# Nanobody variants against nitrous-oxide reductase

Target, nitrous-oxide reductase: MTTGATAAWTRRRWLKAALAAAAPAALGLGTYHAAAAPRQVVIKMTVKRFEFSKKVIVVKKGVPVVIEITSLDVPHGFAVPDFHARAEIVMPGKVAQVRFTPDKIGEFQYLCDIFCGEGHEKLEGRLIVRV

Starting nanobody, numbered sequentially along its chain: QWQLVESGGGLVQAGGSLRLSCTASGFNIFKFDKGWYRQTAGNEREWVAFITFSLRHYYADSVKGRFTISRDNAKNTVYLQMNSLKPEDTAVYYCAAERDSTYTPSWGQGTPVTVSS

Modelled complex:
């Protein structure tokens, strides 16, 4: 049995990211381009009975994550209990957004938290947070 | 013990109305996602209407404009007002609430609705 989060869940929060500009090298060592720092990671996925289109998500500690998820069939849930994030509901044909910034390294779970049928308890995925 | 009891089903002619009730005991249903599902013989339960934890209301396309979900906090009760009923609305209607655990929803025993043509 997988337990969901028991802590109070908060409404979605907006996370802002800064853009980084490329800077050329001084001193004539040639040119280089600094890559823009990621402002956030956007992960797009779908859910249907009884699977997420992504079974494993790998993210970096401290980098804001936005999950963009839609249902291919019936309403589903999407929750990341260890980071207190959940969708209101994942409706067919509409995109739900779930935002969190992982603040600890490890292996965690995301799951459907709205009943969607007899395979509901198996509808989960693995969230891996590393440096 | 968590318990959900549905009532209000019955036989109605097409175009008619019924109001289903779902009363919870042993817990406060309004702290959970809750809603109505229906099932015809040989098929899986089909979602009908839902009130989320944040109290937003959602409906299946097949019932939008005809069904209305509502609540009465004082009676710990959720309602489904079904108007302009059609024969394809014939089913056993179930109330469900998702417990604080995401493992197993609580279900009622169902209330049958038959819509005759």

All structures, and all judgments of whether an edit strengthens, weakens or preserves binding, are computed rather than measured.

## CDR2 and CDR3 at the target's loops

What happens when the binder's CDR2 is edited from threonine 52 to glutamine?

Result: The edit is predicted to be tolerated. Thr52 hydrogen-bonds to target Glu88 and rests against Glu88 and Ile89. In a shifted pose, Gln52 still touches both and bonds to the backbone of target Ala87 and Ile89, which may compensate for the lost bond. The starting design remains the parent, the best design so far and the basis for the next variant.

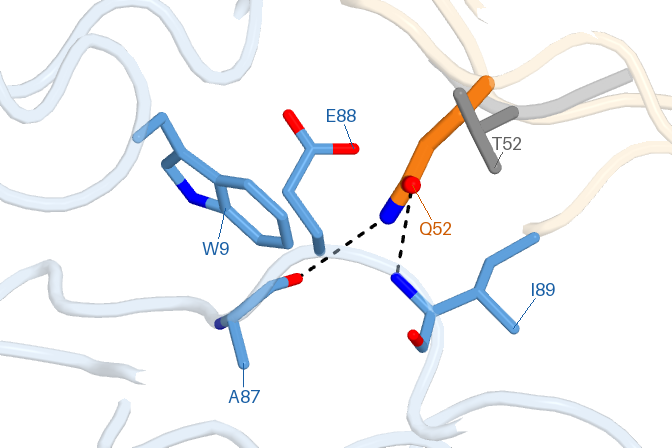
Threonine 52 to glutamine, with the old side chain in gray, the new one in orange and target residues, including Ala87, Glu88 and Ile89, in blue. Here and below, any dashes link polar atoms that lie close in one sampled model; the text counts only contacts that most of the models share.

How does threonine 52 to asparagine fare alongside tyrosine 103 to phenylalanine in CDR3?

Result: The pair is predicted to be harmful and is dropped. In the parent, Thr52 bonds to target Glu88, while Tyr103 only grazes target His120. The variant cannot be placed reliably on the target, so its contacts are unknown, and this comparison cannot separate the edits.

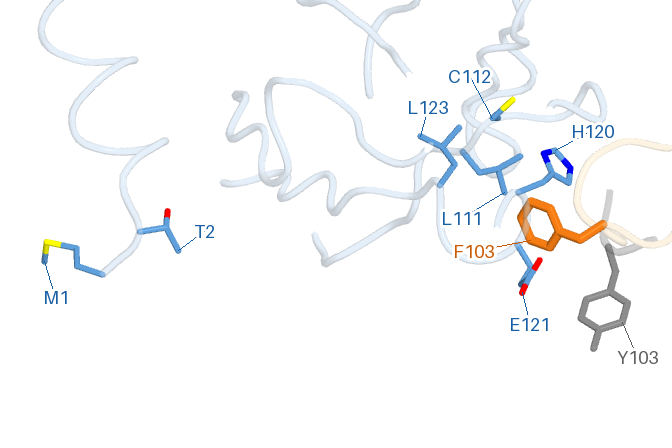
Tyrosine 103 to phenylalanine, with target residues including Leu111, His120 and Glu121.

What about serine 54 to isoleucine with tyrosine 58 to leucine, both in CDR2?

Result: The predicted effect is negative, and the parent stays. Ser54 hydrogen-bonds to target Glu88, and Tyr58 lies against target Ile89 and Met91. Isoleucine has no hydroxyl and leucine has no broad ring, so either loss could matter, but there is no dependable model of this complex to inspect.

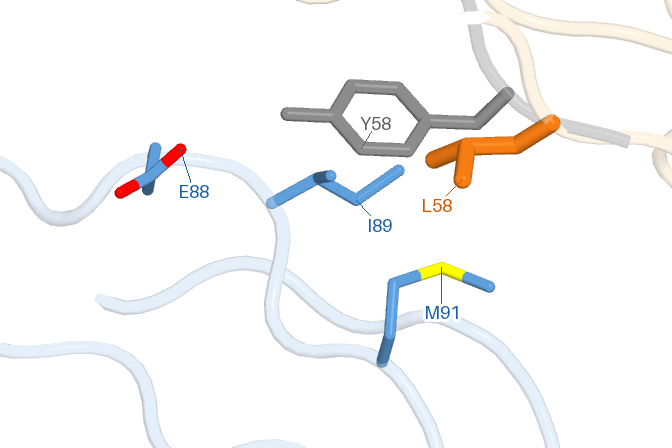
Tyrosine 58 to leucine, with target Glu88, Ile89 and Met91.

What follows from changing glutamate 98 to serine in CDR3?

Result: This edit is predicted to be harmless, though it is not adopted. Glu98 only brushes target Asp113, Phe115 and His120, whereas Ser98 bonds to the backbone of Asp113. The pose shifts, bringing binder Arg45 against target Phe115 and binder Tyr103 against target Arg86. Meanwhile, binder Thr52 leaves target Ile89, and binder Asp33 approaches the similarly charged target Asp113. The gains and losses plausibly cancel.

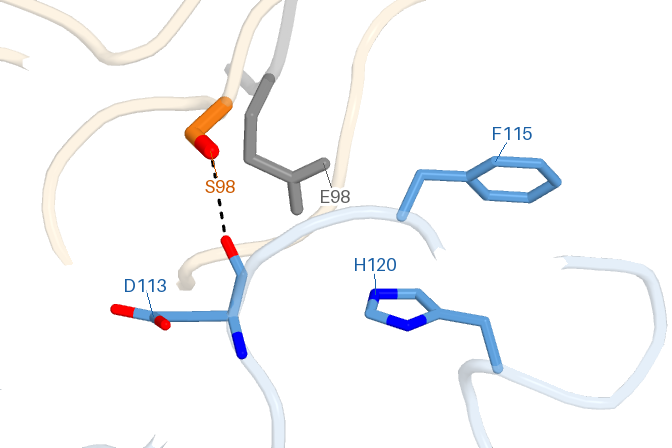
Glutamate 98 to serine, with target Asp113, Phe115 and His120.

How does the binder respond to tyrosine 58 to isoleucine?

Result: The edit is predicted to be damaging and is set aside. No trustworthy pose emerges, but the single edit points to position 58. A smaller, branched side chain probably cannot cover target Ile89 and Met91 as the flat ring does, even though it is hydrophobic.

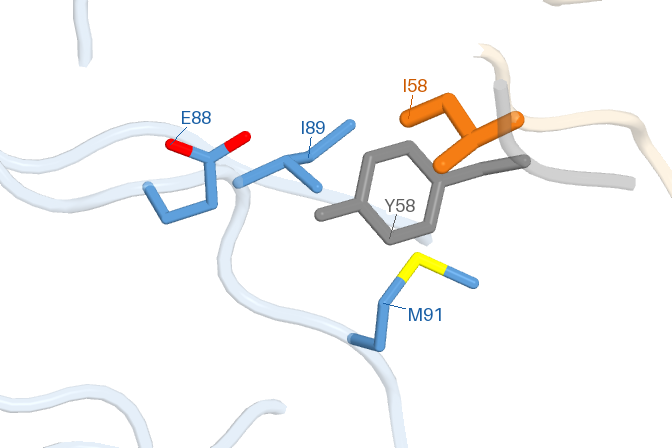
Tyrosine 58 to isoleucine, with target Glu88, Ile89 and Met91.

What does threonine 52 to asparagine do alone?

Result: Its predicted effect is negative, so Thr52 stays. Again the binder's placement is uncertain. This edit could account for the earlier paired result without any contribution from Phe103. Since glutamine is tolerated, polarity alone seems insufficient beside target Glu88 and Ile89, and reach and shape probably matter too.

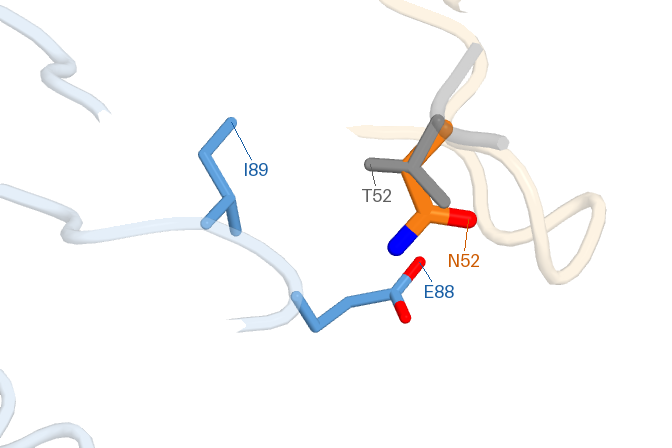
Threonine 52 to asparagine, with the variant laid onto the parent's pose beside target Glu88 and Ile89.

## The target surface around Leu111 and Glu121

What comes of threonine 102 to tyrosine together with tyrosine 103 to arginine in CDR3?

Result: The pair is predicted to be helpful, and this variant becomes the parent. Previously, Thr102 skimmed target Leu111 and Tyr103 skimmed target His120. Tyr102 also makes only glancing contacts, with target Cys112, Asp113 and His120.

Arg103, however, settles against target Leu111 and Glu121 and forms a salt bridge with Glu124. It also hydrogen-bonds to the backbone of Glu121 and, through its own backbone, to His120. Elsewhere, binder Phe53 meets target Arg86. A positive side chain suits this acidic patch, but neither edit is tested alone here, so the gain belongs to the pair.

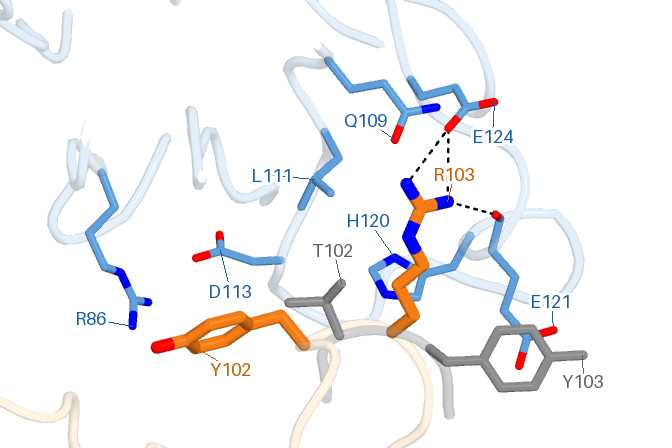
Threonine 102 to tyrosine and tyrosine 103 to arginine, with target residues including Leu111, His120, Glu121 and Glu124.

What if phenylalanine 53 to glutamine in CDR2 accompanies threonine 104 to arginine in CDR3?

Result: The predicted effect is neutral, and neither edit is kept. Arg104 lies against target Glu121 and replaces threonine's hydrogen bond to it with a salt bridge. However, binder Arg103 loses its bond to that residue's backbone, and Gln53 gives up phenylalanine's contact with target Arg86. The exchange appears to be about even.

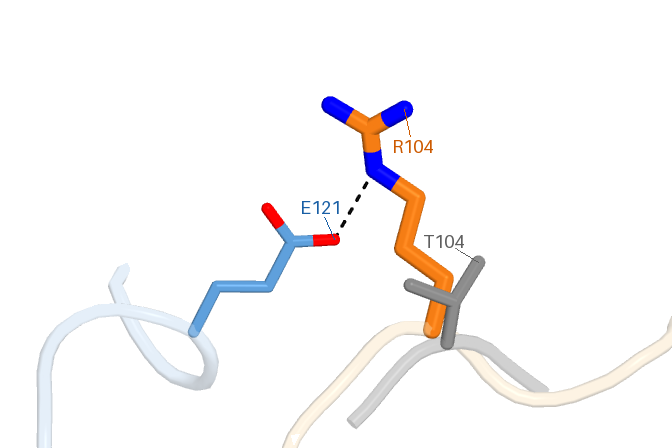
Threonine 104 to arginine, with target Glu121.

## The CDR loops around target Arg86 and Phe115

How does aspartate 33 to alanine in CDR1 turn out?

Result: It is predicted to be advantageous and is carried forward. Asp33 forms a salt bridge with target Arg86, while Ala33 has no lasting contact with the target. Binder Phe50 gains contact with target Pro75, and binder Phe53 leaves Arg86. These contacts do not readily explain the gain. One possibility is that stripping water from the aspartate costs more than its salt bridge repays.

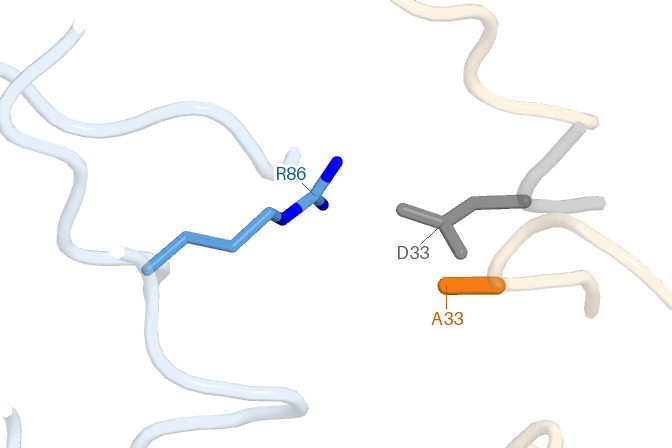
Aspartate 33 to alanine, with target Arg86.

What is the effect of phenylalanine 32 to histidine in CDR1 plus proline 105 to threonine in CDR3?

Result: The predicted effect is positive, and both edits enter the parent. Neither side chain at position 32 engages the target consistently. Pro105 sits against target Phe115, whereas Thr105 only grazes Phe115 and His120, and binder Arg103 loses its backbone bond to target His120. The contacts leave the improvement unexplained, and neither edit can be credited separately.

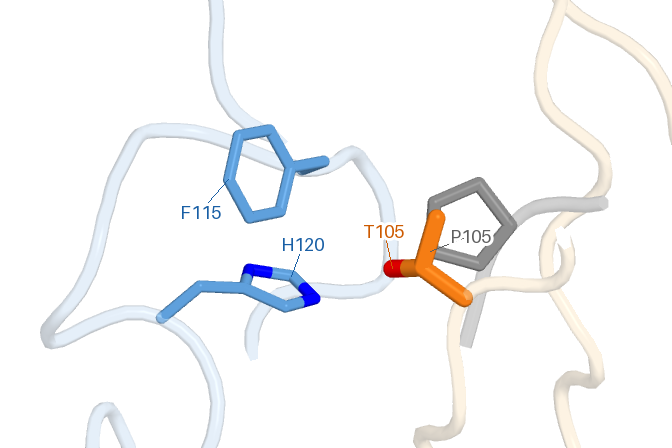
Proline 105 to threonine, with target Phe115 and His120.

How does glutamate 98 to leucine compare with this parent?

Result: The edit is predicted to be harmful, so Glu98 stays. Glutamate now rests against target Asp113, and leucine touches both Asp113 and Ile114. Binder Phe53 regains target Arg86, and binder Lys34 is no longer close to that like charge. However, Lys34 loses target Ile114, and binder Phe50 loses target Pro75. Those losses, or a nonpolar group beside an aspartate, may outweigh the added packing.

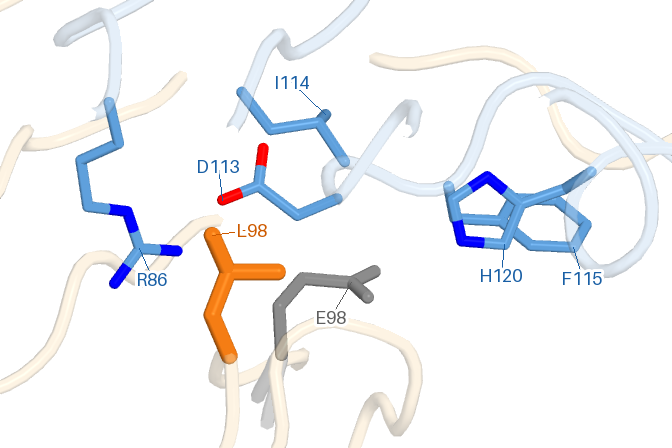
Glutamate 98 to leucine, with target residues including Arg86, Asp113 and Ile114.

What happens with phenylalanine 53 to serine?

Result: The change is predicted to be tolerated, and the parent stands. Phe53 hardly reaches target Glu88, while Ser53 hydrogen-bonds to it. Binder Tyr58 gains contact with target Lys94, and binder Lys34 loses target Ile114. The extra bond may add little because Glu88 already has partners in CDR2.

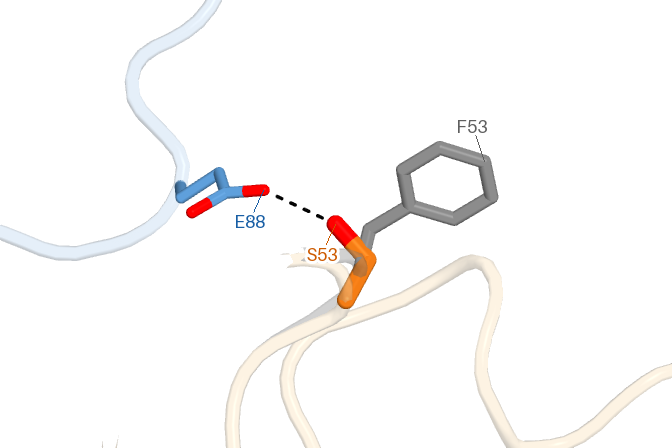
Phenylalanine 53 to serine, with target Glu88.

What does arginine 103 to tyrosine do in this setting?

Result: Restoring the starting residue is predicted to be helpful, and the variant becomes the parent. Arg103 contacts target Leu111, bonds to the backbone of Glu121 and pairs with Glu124. In a shifted pose, Tyr103 instead lies against target Ala79, Pro81 and Arg86, whose nonpolar surfaces and flat charged group can suit an aromatic ring.

Binder His32 now meets target Arg86, and binder Tyr58 reaches target Lys94. Binder Lys34 loses contact with target Ile114 but also escapes the like charge of Arg86. The preferred residue at position 103 seems to depend on the rest of the binder and the pose it adopts.

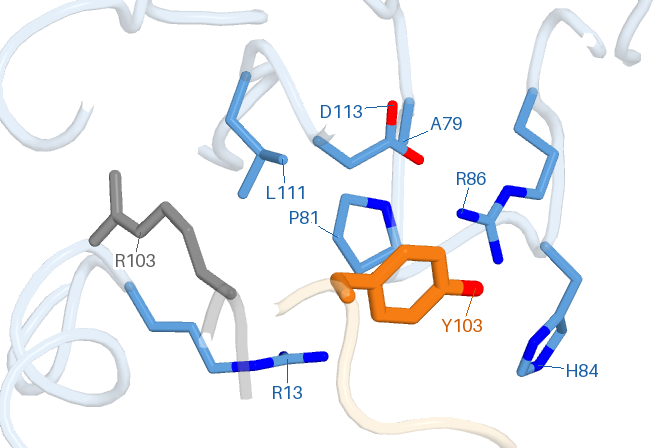
Arginine 103 to tyrosine, with the old binder laid onto the new pose and target residues including Ala79, Pro81, Arg86 and Leu111.

What about tyrosine 102 to threonine?

Result: This edit, also a return to the starting residue, is predicted to be advantageous and is kept. Neither side chain has a persistent contact with the target, so the contacts offer no explanation. An indirect effect on the shape of CDR3 is possible.

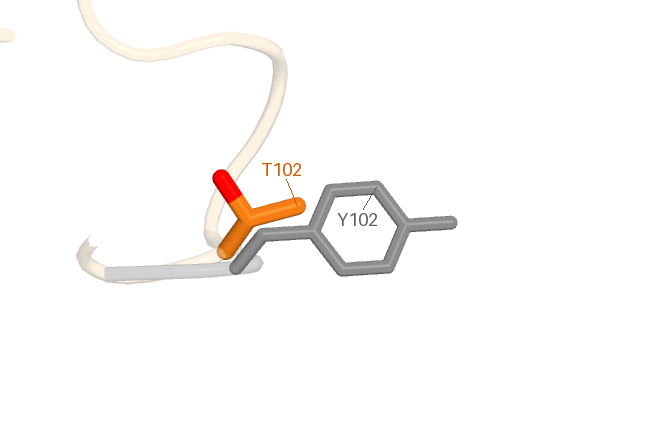
Tyrosine 102 to threonine, with no target residue near enough to be drawn.

## Target Arg86, Glu88 and Asp113

How does glutamate 98 to serine fare on the current parent?

Result: It is predicted to be strongly damaging and is not kept. Glu98 now forms a salt bridge with target Arg86, despite lying near the negative target Asp113. Ser98 bonds to the backbone of Asp113, and binder Asp100 takes up a bridge to Arg86, apparently an inadequate substitute. The same edit is tolerated in the starting design, probably because Glu98 has no salt bridge to lose there.

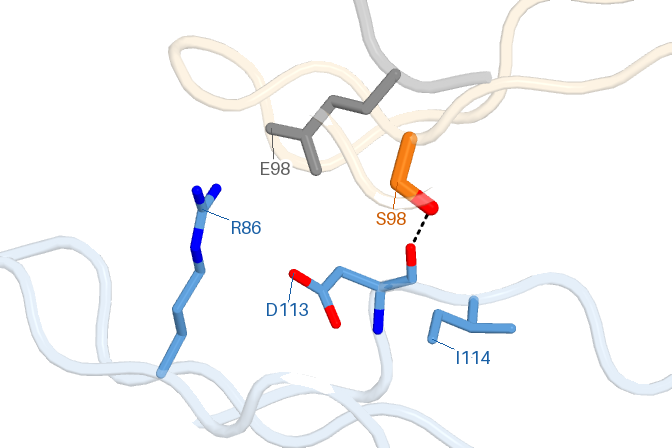
Glutamate 98 to serine, with target Arg86, Asp113 and Ile114.

What follows from threonine 52 to alanine?

Result: The predicted effect is large and negative, so Thr52 remains. Alanine still touches target Glu88 but loses the hydrogen bond to it and the contact with Ile89. Binder His32 also loses its packing against target Arg86, and framework Trp47 leaves target Val74. Binder Glu44 is no longer near the like charge of target Glu118, but any relief seems too small. Position 52 appears to need both a well-placed polar group and some bulk.

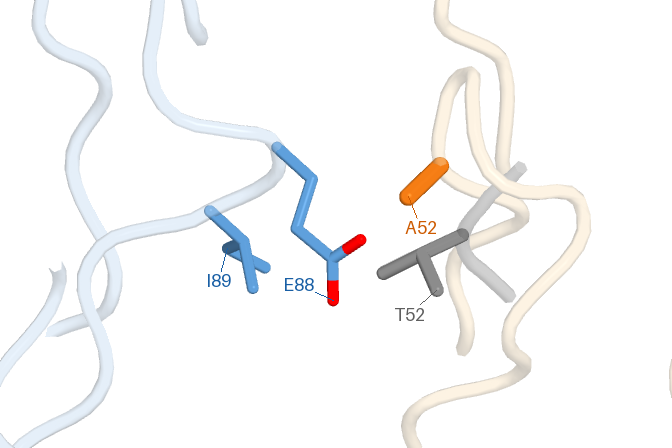
Threonine 52 to alanine, with target Glu88 and Ile89.

What does glutamate 98 to leucine do on this parent?

Result: The edit is predicted to be very harmful and is discarded. Leu98 rests against target Asp113 but cannot form glutamate's bridge to Arg86. Binder Phe53 and Asp100 engage target Arg86 instead, while binder His32 loses both its hydrogen bond and its packing there, and binder Trp47 loses target Val74. The penalty exceeds that of the earlier leucine variant, consistent with Glu98 mattering more in this pose.

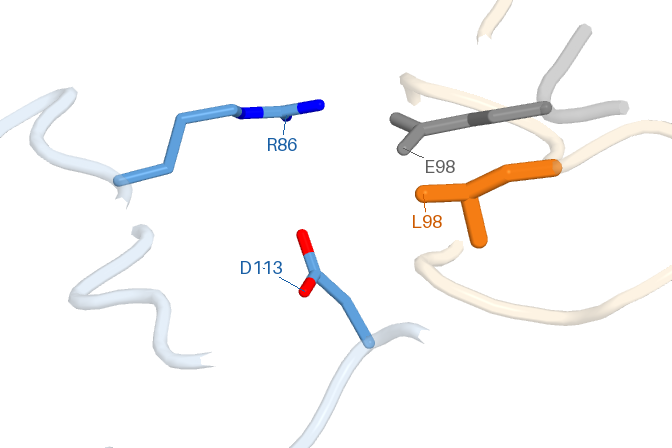
Glutamate 98 to leucine, with target Arg86 and Asp113.

How does phenylalanine 53 to serine turn out here?

Result: Once more it is predicted to be harmless, and the parent is unchanged. Serine replaces a faint contact with target Glu88 by a hydrogen bond, and binder Thr105 settles against target Phe115. As before, an additional bond to Glu88 brings no clear predicted gain.

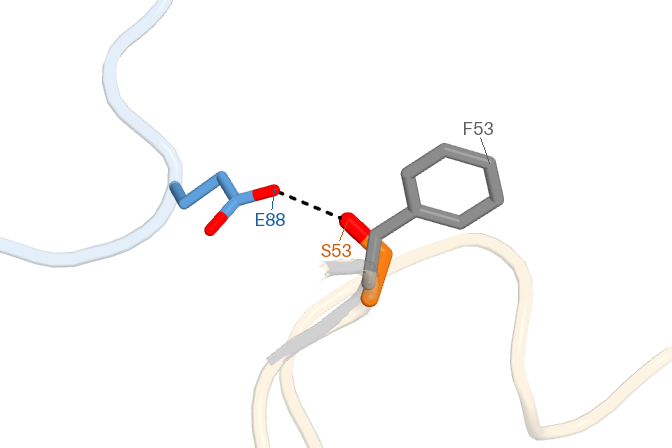
Phenylalanine 53 to serine, beside target Glu88.

## The whole interface

The best design in the series is: QWQLVESGGGLVQAGGSLRLSCTASGFNIFKHAKGWYRQTAGNEREWVAFITFSLRHYYADSVKGRFTISRDNAKNTVYLQMNSLKPEDTAVYYCAAERDSTYTTSWGQGTPVTVSS

Its predicted binding is far better than that of the starting design, and its interface is modelled with confidence. It carries phenylalanine 32 to histidine, aspartate 33 to alanine and proline 105 to threonine. Positions 102 and 103 hold their starting residues.

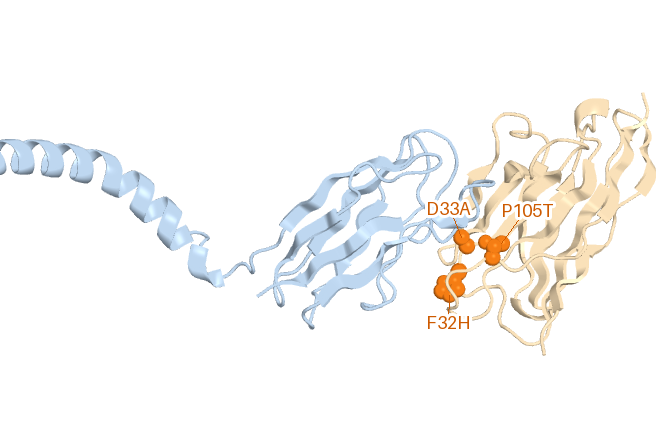
The final complex, with the target in pale blue, the binder in pale orange and side chains that differ from the start as orange spheres.

Around target Glu88, Ile89 and Met91, the predictions favor a CDR2 that combines hydrogen bonding with close packing. Threonine suits binder position 52, with glutamine tolerated in the starting design. Binder Ser54 also bonds to Glu88, although it is never edited alone. The ring of binder Tyr58 covers target Ile89, Met91 and Lys94, while position 53 accepts either phenylalanine or serine.

Around target Arg86, the predictions favor a negative charge from binder Glu98 and an aromatic ring from Tyr103, with His32 adding a hydrogen bond in the model. Placement of the charge seems to matter, since alanine is preferred at binder position 33 over an aspartate that pairs with the same arginine.

Aromatic binder residues cover the target's hydrophobic loops: Tyr37 and Trp107 meet target Phe115, Trp47 meets Val74, Pro75 and Met91, and Phe50 meets Pro75, Ile89 and Ile114. Binder Glu44 pairs with target Arg49. None of these positions is varied, so their importance is inferred from the model alone.

The predictions argue against asparagine or alanine at binder position 52, isoleucine at 58 and leucine at 98, and against serine at 98 once the glutamate there pairs with target Arg86. They favor judging each edit in its current parent, because a side chain that is dispensable in one pose can be central in another.